Designing a minibinder for a Sphingomonas phage tail protein

The target is phage major tail protein 2 from Sphingomonas, possibly a single domain of it.

Target sequence: MATERGADWRIEVKGTGDDYDPIGGEISFDWSRSSNEIDESTKDDGQYGSTSFGQQKITFRVNGNVKLPDPGLSAIASVSKASPPETIIRVTKGAIVKYEGPVAVGNFSSTHPKDGPVTYTFDMANKGAPTVDNFAAAA

Starting binder, 84 residues: SLEKKERKKLIEKQFKAIYENEMKFRKRNGLDPKNLSEEQKKKVKELNEGFIEYLDMAVEAAKARGYSEEKAKKLKRKIIKAIQ

Backbone model:
Amino acid sequence: MATERGADWRIEVKGTGDDYDPIGGEISFDWSRSSNEIDESTKDDGQYGSTSFGQQKITFRVNGNVKLPDPGLSAIASVSKASPPETIIRVTKGAIVKYEGPVAVGNFSSTHPKDGPVTYTFDMANKGAPTVDNFAAAA
Amino acid sequence: SLEKKERKKLIEKQFKAIYENEMKFRKRNGLDPKNLSEEQKKKVKELNEGFIEYLDMAVEAAKARGYSEEKAKKLKRKIIKAIQ
Repeated sequence: MATERGADWRIEVKGTGDDYDPIGGEISFDWSRSSNEIDESTKDDGQYGSTSFGQQKITFRVNGNVKLPDPGLSAIASVSKASPPETIIRVTKGAIVKYEGPVAVGNFSSTHPKDGPVTYTFDMANKGAPTVDNFAAAA
Repeated sequence: SLEKKERKKLIEKQFKAIYENEMKFRKRNGLDPKNLSEEQKKKVKELNEGFIEYLDMAVEAAKARGYSEEKAKKLKRKIIKAIQ
């Protein structure tokens, strides 16, 4: 029986001061880090180009079951239609803060399986530099 | 039945909390209904669109728990009226 699950991860939407609204229940959470390729080729490079890497992009994919009430999920849903669709989030694993910073929210949707709970999914991407980027931190 | 009475009270309480949580979120983000600029009024309209999507999910979740769809939609409509 596999026991590794997204329950160890928590996502919270930041309020004023030190106030955070958690997304409730068990969540499935994935993240990735990538860099944009920068083409630095000139016409003098001939048939071989030159590439470097620019700014980092950090993306998140979140899935879970809809809870009632769920203040963090409600805030994400509200923000998802805003222009710009941005908020500040915190990601924790256990007691360790792994990420905190402004994000853009996108691709918010829900599913309603025939036999099962209502679920949701959404994506986030960093909006500029985070205040905490600590995914390597030990528990 | 007693189970139906208890579930009705729970769902009504949950929808009330949904509304109150959204208003608290908006207020702490500077979106006080008594002091909205024209730009902020546009922002509130956008937040309402997304919040209504969450309300739709809440109605579906209430149905999945055995609560009347008609009554859940009525609770949703009451909240929508309150935020407009």

The site centres on the target's helical stretch from Pro71 to Lys81, flanked by loops carrying Leu68, Pro69, Ala82 and Ser83, with Asp21 and Phe108 nearby. Two binder helices lie against it. All structures and outcomes here are computed, not measured. Each candidate makes one change to the reference, the best design so far.

1. Following F25L, how does the binder compare with the reference? Result: It is predicted to bind far worse. In the binder's first helix, Phe25 rests on the target's Ala75 and Val79. Leucine yields no reliable model of the complex, suggesting that this nonpolar patch needs a broader side chain.

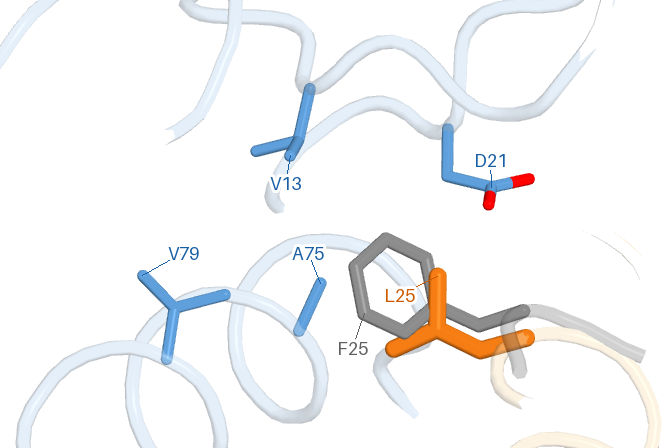
F25L near the target's Ala75 and Val79, with the old side chain gray, the new one orange and target residues blue. The close-ups each come from a single predicted structure, whose polar contacts are dashed; the description keeps to bonds found in a majority of the models.

2. Would L47R disrupt binding? Result: Yes, predicted binding suffers badly. Leu47, in the second helix, lies against the target's Ser78 and Val79. With arginine the binder cannot be placed confidently, perhaps because a long, charged group fits poorly on this snug, uncharged surface.

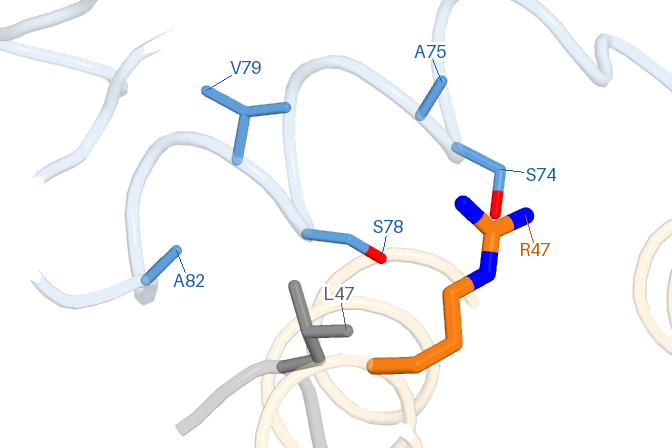
L47R beside the target's Ser78 and Val79.

3. What is the expected outcome of Y54K? Result: Probably much weaker binding. Tyr54, in the second helix, contacts the target's Leu73 and Ser74 and hydrogen-bonds to the backbone of Lys67 and Asp70. Lysine gives no dependable pose and presumably cannot replace the ring's flat packing surface.

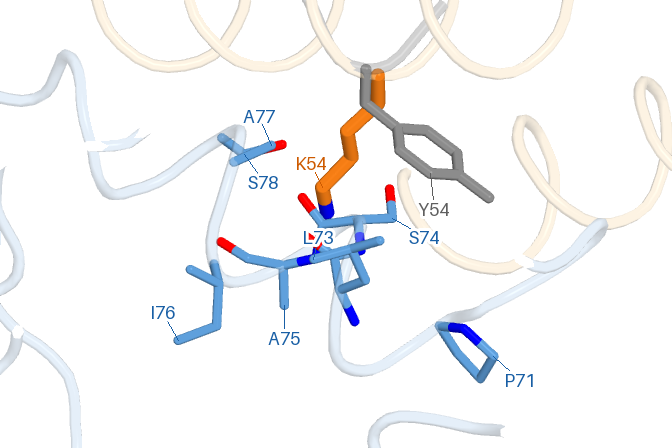
Y54K laid onto the earlier design's pose, near the target's Leu73 and Ser74.

4. How does predicted affinity respond to R28I? Result: It falls sharply. Arg28, in the first helix, forms a salt bridge with the target's Asp21. Isoleucine leaves the binding mode unresolved, plausibly because it has neither the charge nor the reach for that pairing.

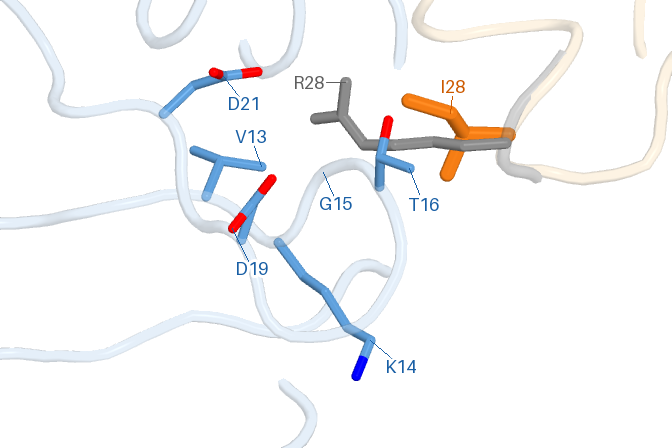
R28I near the target's Thr16 and Asp21.

5. Following R28Q, how does the binder compare? Result: It is predicted to bind worse. Gln28 hydrogen-bonds to the target's Asp19 and, through its backbone, to Thr16, but the salt bridge is gone. The binder's Tyr54, Met57 and Arg65 also lose contacts. Neutral hydrogen bonds seem an incomplete substitute for the charge pair.

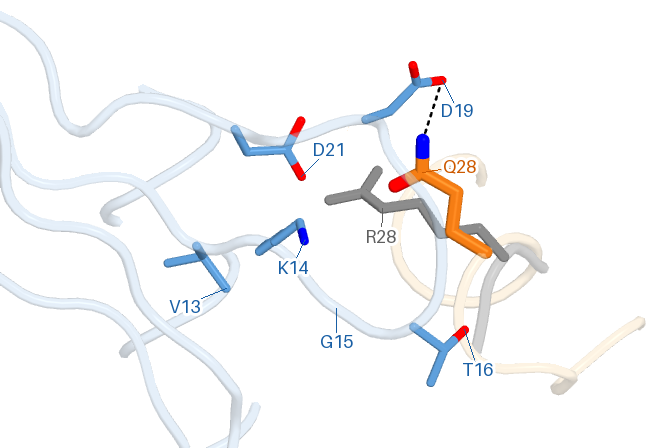
R28Q with the target's Thr16, Asp19 and Asp21.

6. Would E46R disrupt binding? Result: Yes, modelled binding weakens. Glu46, in the second helix, touches the target's Ala82 and Ser83 and hydrogen-bonds to the Ser83 backbone. Arginine instead engages the target's Lys81, including its backbone, while the binder's Arg65 leaves Leu68. Losing the Ser83 bond and bringing like charges together may both hurt.

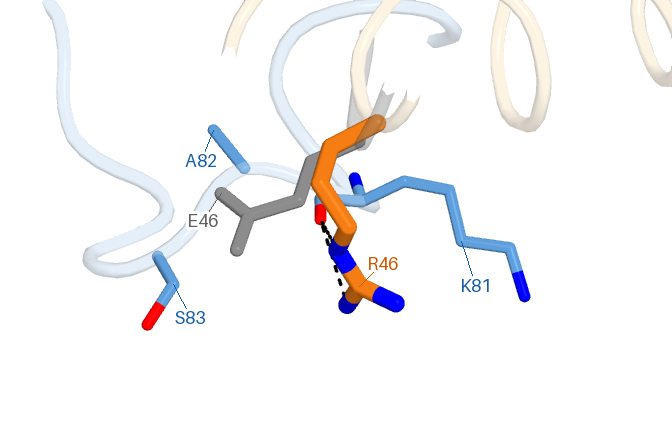
E46R beside the target's Lys81, Ala82 and Ser83.

7. What is the expected outcome of F25Y? Result: Probably diminished binding. Tyrosine keeps the contact with the target's Ala75 but loses Val79, and the binder's Glu46 no longer packs against Ser83. The added hydroxyl may shift the ring off its nonpolar seat.

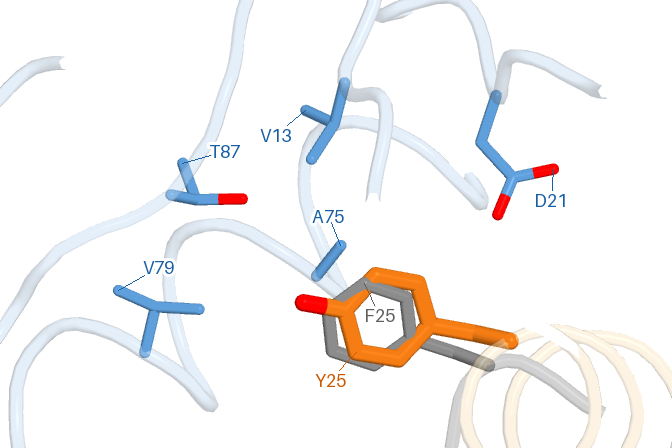
F25Y near the target's Ala75 and Val79.

8. How does predicted affinity respond to Y54R? Result: It drops steeply. No trustworthy complex emerges. Arginine has a flat end group, but like lysine it is flexible and charged, probably a poor replacement for a ring beside the target's Leu73.

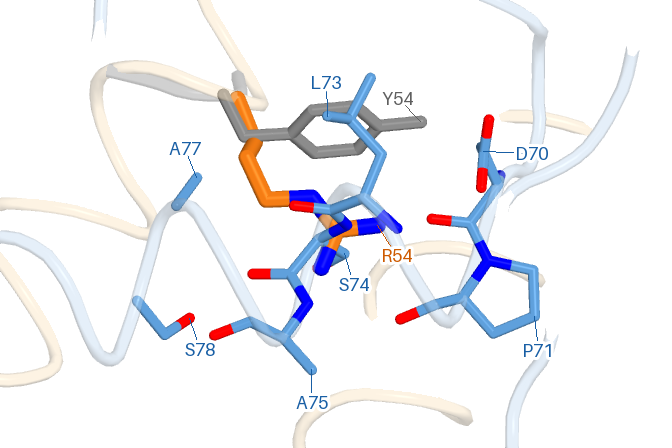
Y54R laid onto the earlier design's pose, near the target's Asp70, Leu73 and Ser74.

9. Following E22D, how does the binder compare? Result: It is predicted to bind better and becomes the reference. Glu22, in the first helix, hydrogen-bonds to the target's Ser74 and Ser78, whereas the shorter aspartate only grazes Ser78. These contacts do not explain the gain, though a smaller acid might let the surfaces settle together more easily.

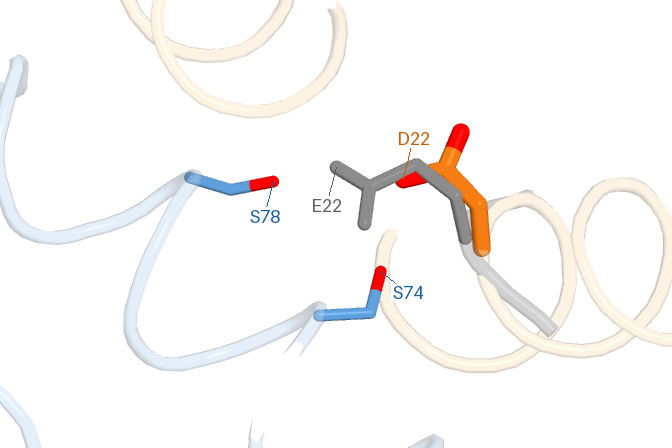
E22D beside the target's Ser74 and Ser78.

10. Would I18M disrupt binding? Result: Yes, severely, in the prediction. Ile18, in the first helix, sits on the target's Pro69. Methionine keeps that contact and adds Leu68, so lost contacts are not the evident cause. Isoleucine's stiffer, branched shape may simply fit better.

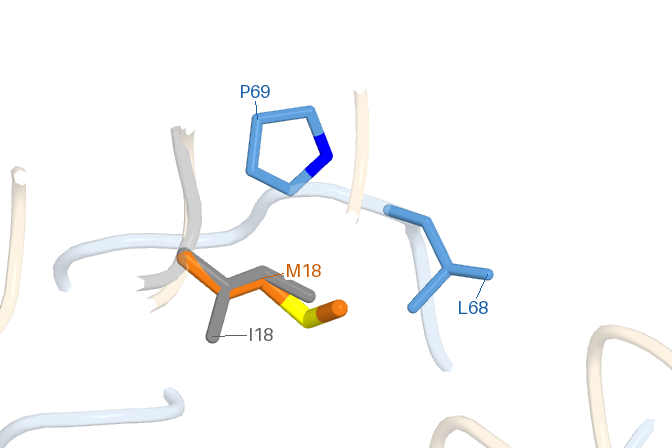
I18M with the target's Leu68 and Pro69.

11. What is the expected outcome of F51N? Result: Probably a large loss of binding. Phe51, in the second helix, only brushes the target's Ser74 and Ser78, yet asparagine leaves no convincing pose. The ring may support the binder's own core, which a small polar residue would do poorly.

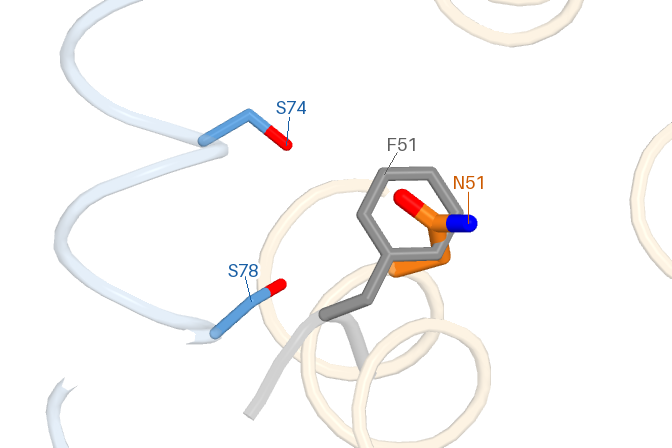
F51N near the target's Ser74 and Ser78.

12. How does predicted affinity respond to A64Q? Result: It holds steady, and the change is not kept. Ala64, in the second helix, scarcely reaches the target's Gly116. Glutamine hydrogen-bonds to the backbone of Pro113, Gly116 and Val118 and touches Pro117, while the binder's Met57 gains Val118. Bonds at this edge may merely replace bonds to water.

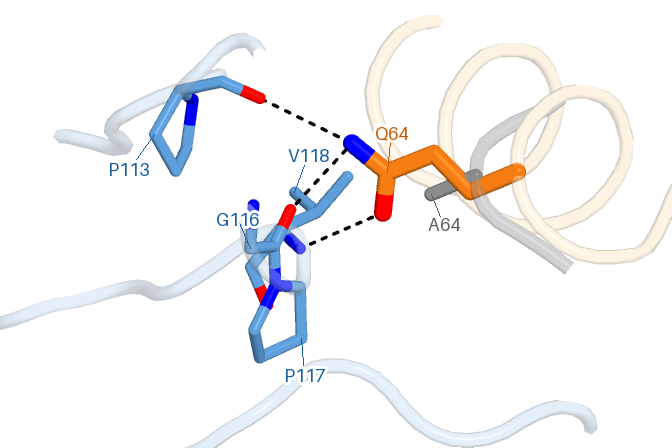
A64Q with the target's Pro113, Gly116, Pro117 and Val118.

13. Following E46M, how does the binder compare? Result: It is predicted to bind worse. In the current reference, Glu46 hydrogen-bonds to both the backbone and side chain of the target's Ser83. Methionine touches Ala82 and Ser83 without these bonds, and the binder's Glu49 loses Lys81. Packing alone appears insufficient here.

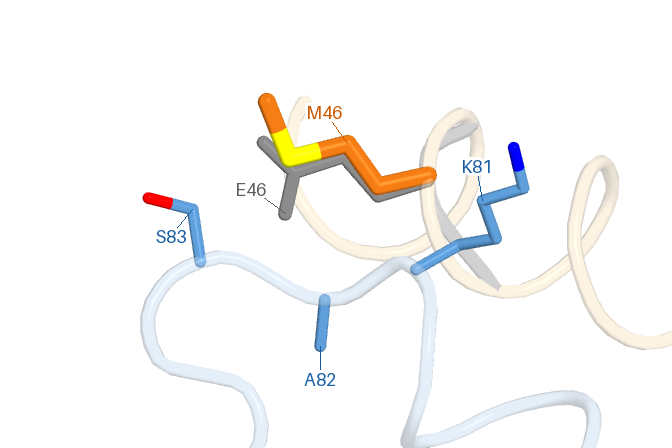
E46M beside the target's Ala82 and Ser83.

14. Would Y54L disrupt binding? Result: Yes, predicted binding is greatly weakened. The model finds no secure placement for the binder. Leucine is uncharged, so charge alone cannot explain the losses at this position; the ring's size and shape against the target's Leu73 and Ser74 probably matter.

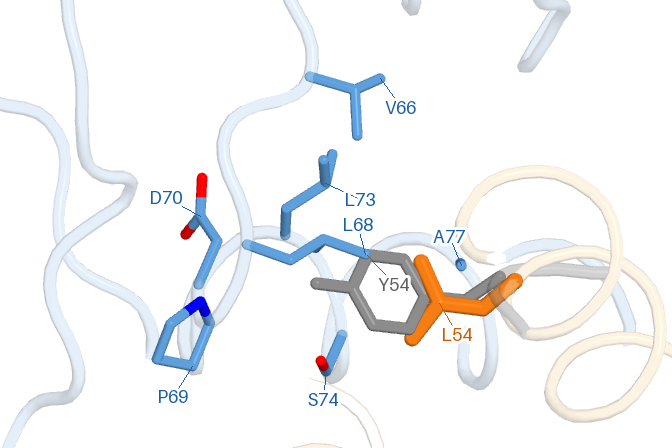
Y54L near the target's Asp70, Leu73 and Ser74.

15. What is the expected outcome of Q14M? Result: Probably much poorer binding. Gln14, in the first helix, rests on the target's Leu68 and hydrogen-bonds to its backbone. Methionine, similar in size, gives no reliable pose, suggesting that the polar amide helps position this end of the helix.

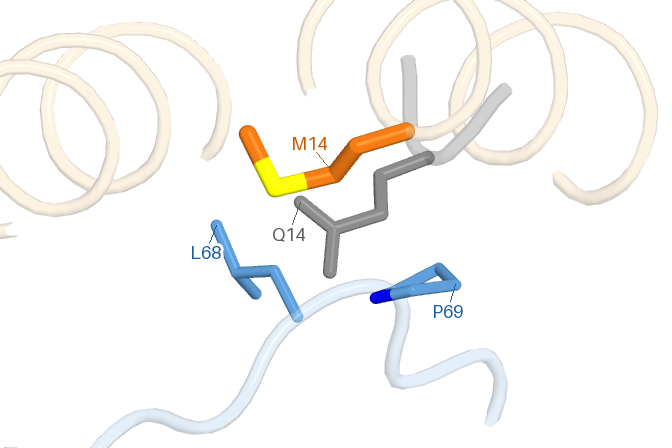
Q14M beside the target's Leu68 and Pro69.

16. How does predicted affinity respond to A17I? Result: It falls. Both side chains touch the target's Pro69 from the first helix, but the bulkier isoleucine seems to nudge the binder. Its Lys43, Met57 and Ala58 gain contacts, while Tyr54 loses its bond to the target's Lys67 backbone and Ala61 leaves Leu68.

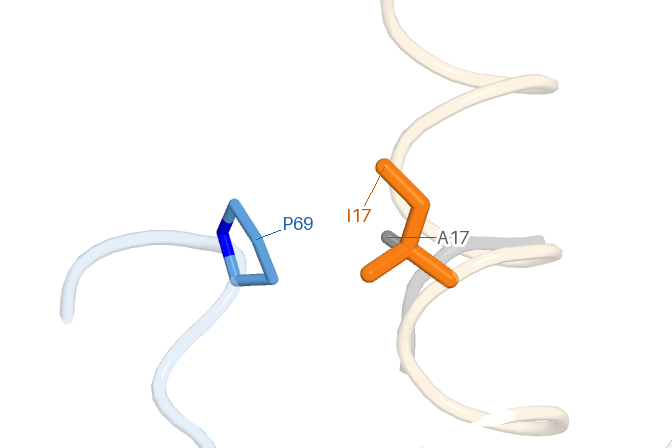
A17I against the target's Pro69.

17. Following N29K, how does the binder compare? Result: It is predicted to bind far worse. Asn29, in the first helix, skims the target's Gly15 and Thr16; lysine skims Lys14, Thr16 and Thr87. Such faint contacts leave the loss unexplained, although repulsion from the target's Lys14 is possible.

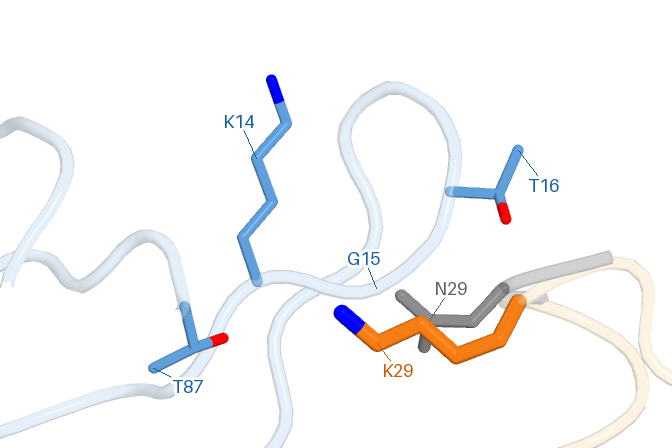
N29K near the target's Lys14, Gly15, Thr16 and Thr87.

18. Would Y54F disrupt binding? Result: No, predicted binding improves, and this candidate becomes the reference. Phenylalanine gives up tyrosine's backbone hydrogen bonds but packs against the target's Asp70, Leu73 and Ser74. The binder's Met57 also gains Val118, and Ala58 gains Leu68. The ring appears to be what counts, and removing its hydroxyl may allow a closer fit.

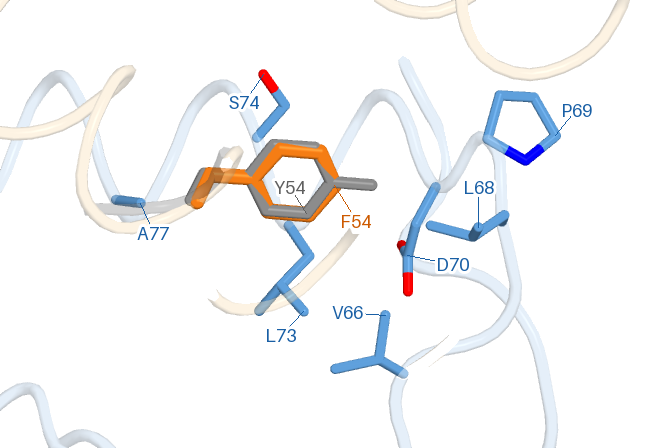
Y54F with the target's Asp70, Leu73 and Ser74.

19. What is the expected outcome of E46F? Result: Probably diminished binding. Phenylalanine makes only glancing contact with the target's Ser78, Lys81 and Ala82, and the binder's Glu49 again loses Lys81. As with arginine and methionine, the missing hydrogen bonds to the target's Ser83 are a likely cause.

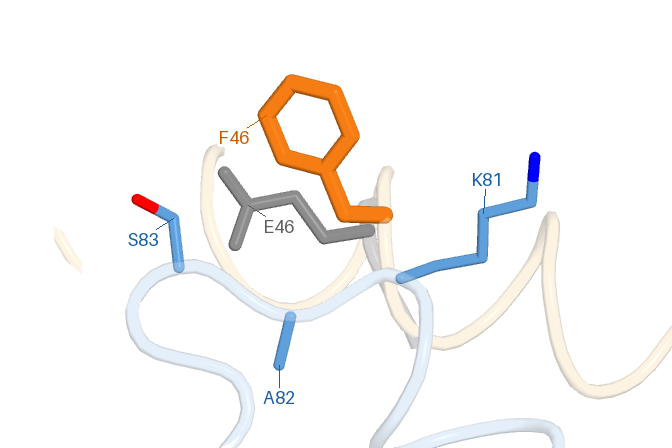
E46F near the target's Lys81, Ala82 and Ser83.

The best design carries E22D/Y54F. It has a confidently modelled interface and is predicted to bind far better than the starting binder.

Final sequence: SLEKKERKKLIEKQFKAIYENDMKFRKRNGLDPKNLSEEQKKKVKELNEGFIEFLDMAVEAAKARGYSEEKAKKLKRKIIKAIQ

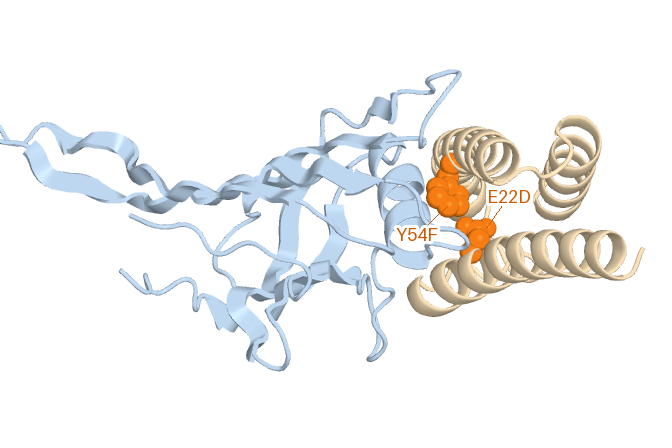
The final complex, with the target pale blue, the binder pale orange and side chains that differ from the start as orange spheres.

The predictions favor a nonpolar centre on the binder: phenylalanine at 25 over the target's Ala75 and Val79, phenylalanine at 54 against Leu73 and Ser74, and leucine at 47 by Ser78. They also favor retaining the binder's Phe51 and facing the target's Leu68 and Pro69 with Gln14, a small Ala17 and a branched Ile18.

Around that centre, they favor the binder's Arg28 paired with the target's Asp21, Glu46 hydrogen-bonded to the target's Ser83, and the shorter acid at 22. The binder's Glu53 and Met57 also meet the target, at Lys81 and around Phe108 respectively, but are untested.

The predictions argue against positive charge at binder positions 29, 46, 47 and 54, against replacing the rings with smaller side chains, and against nonpolar substitutes at 14, 28 and 46. Extra contacts alone, as at 18 and 64, bring no predicted gain.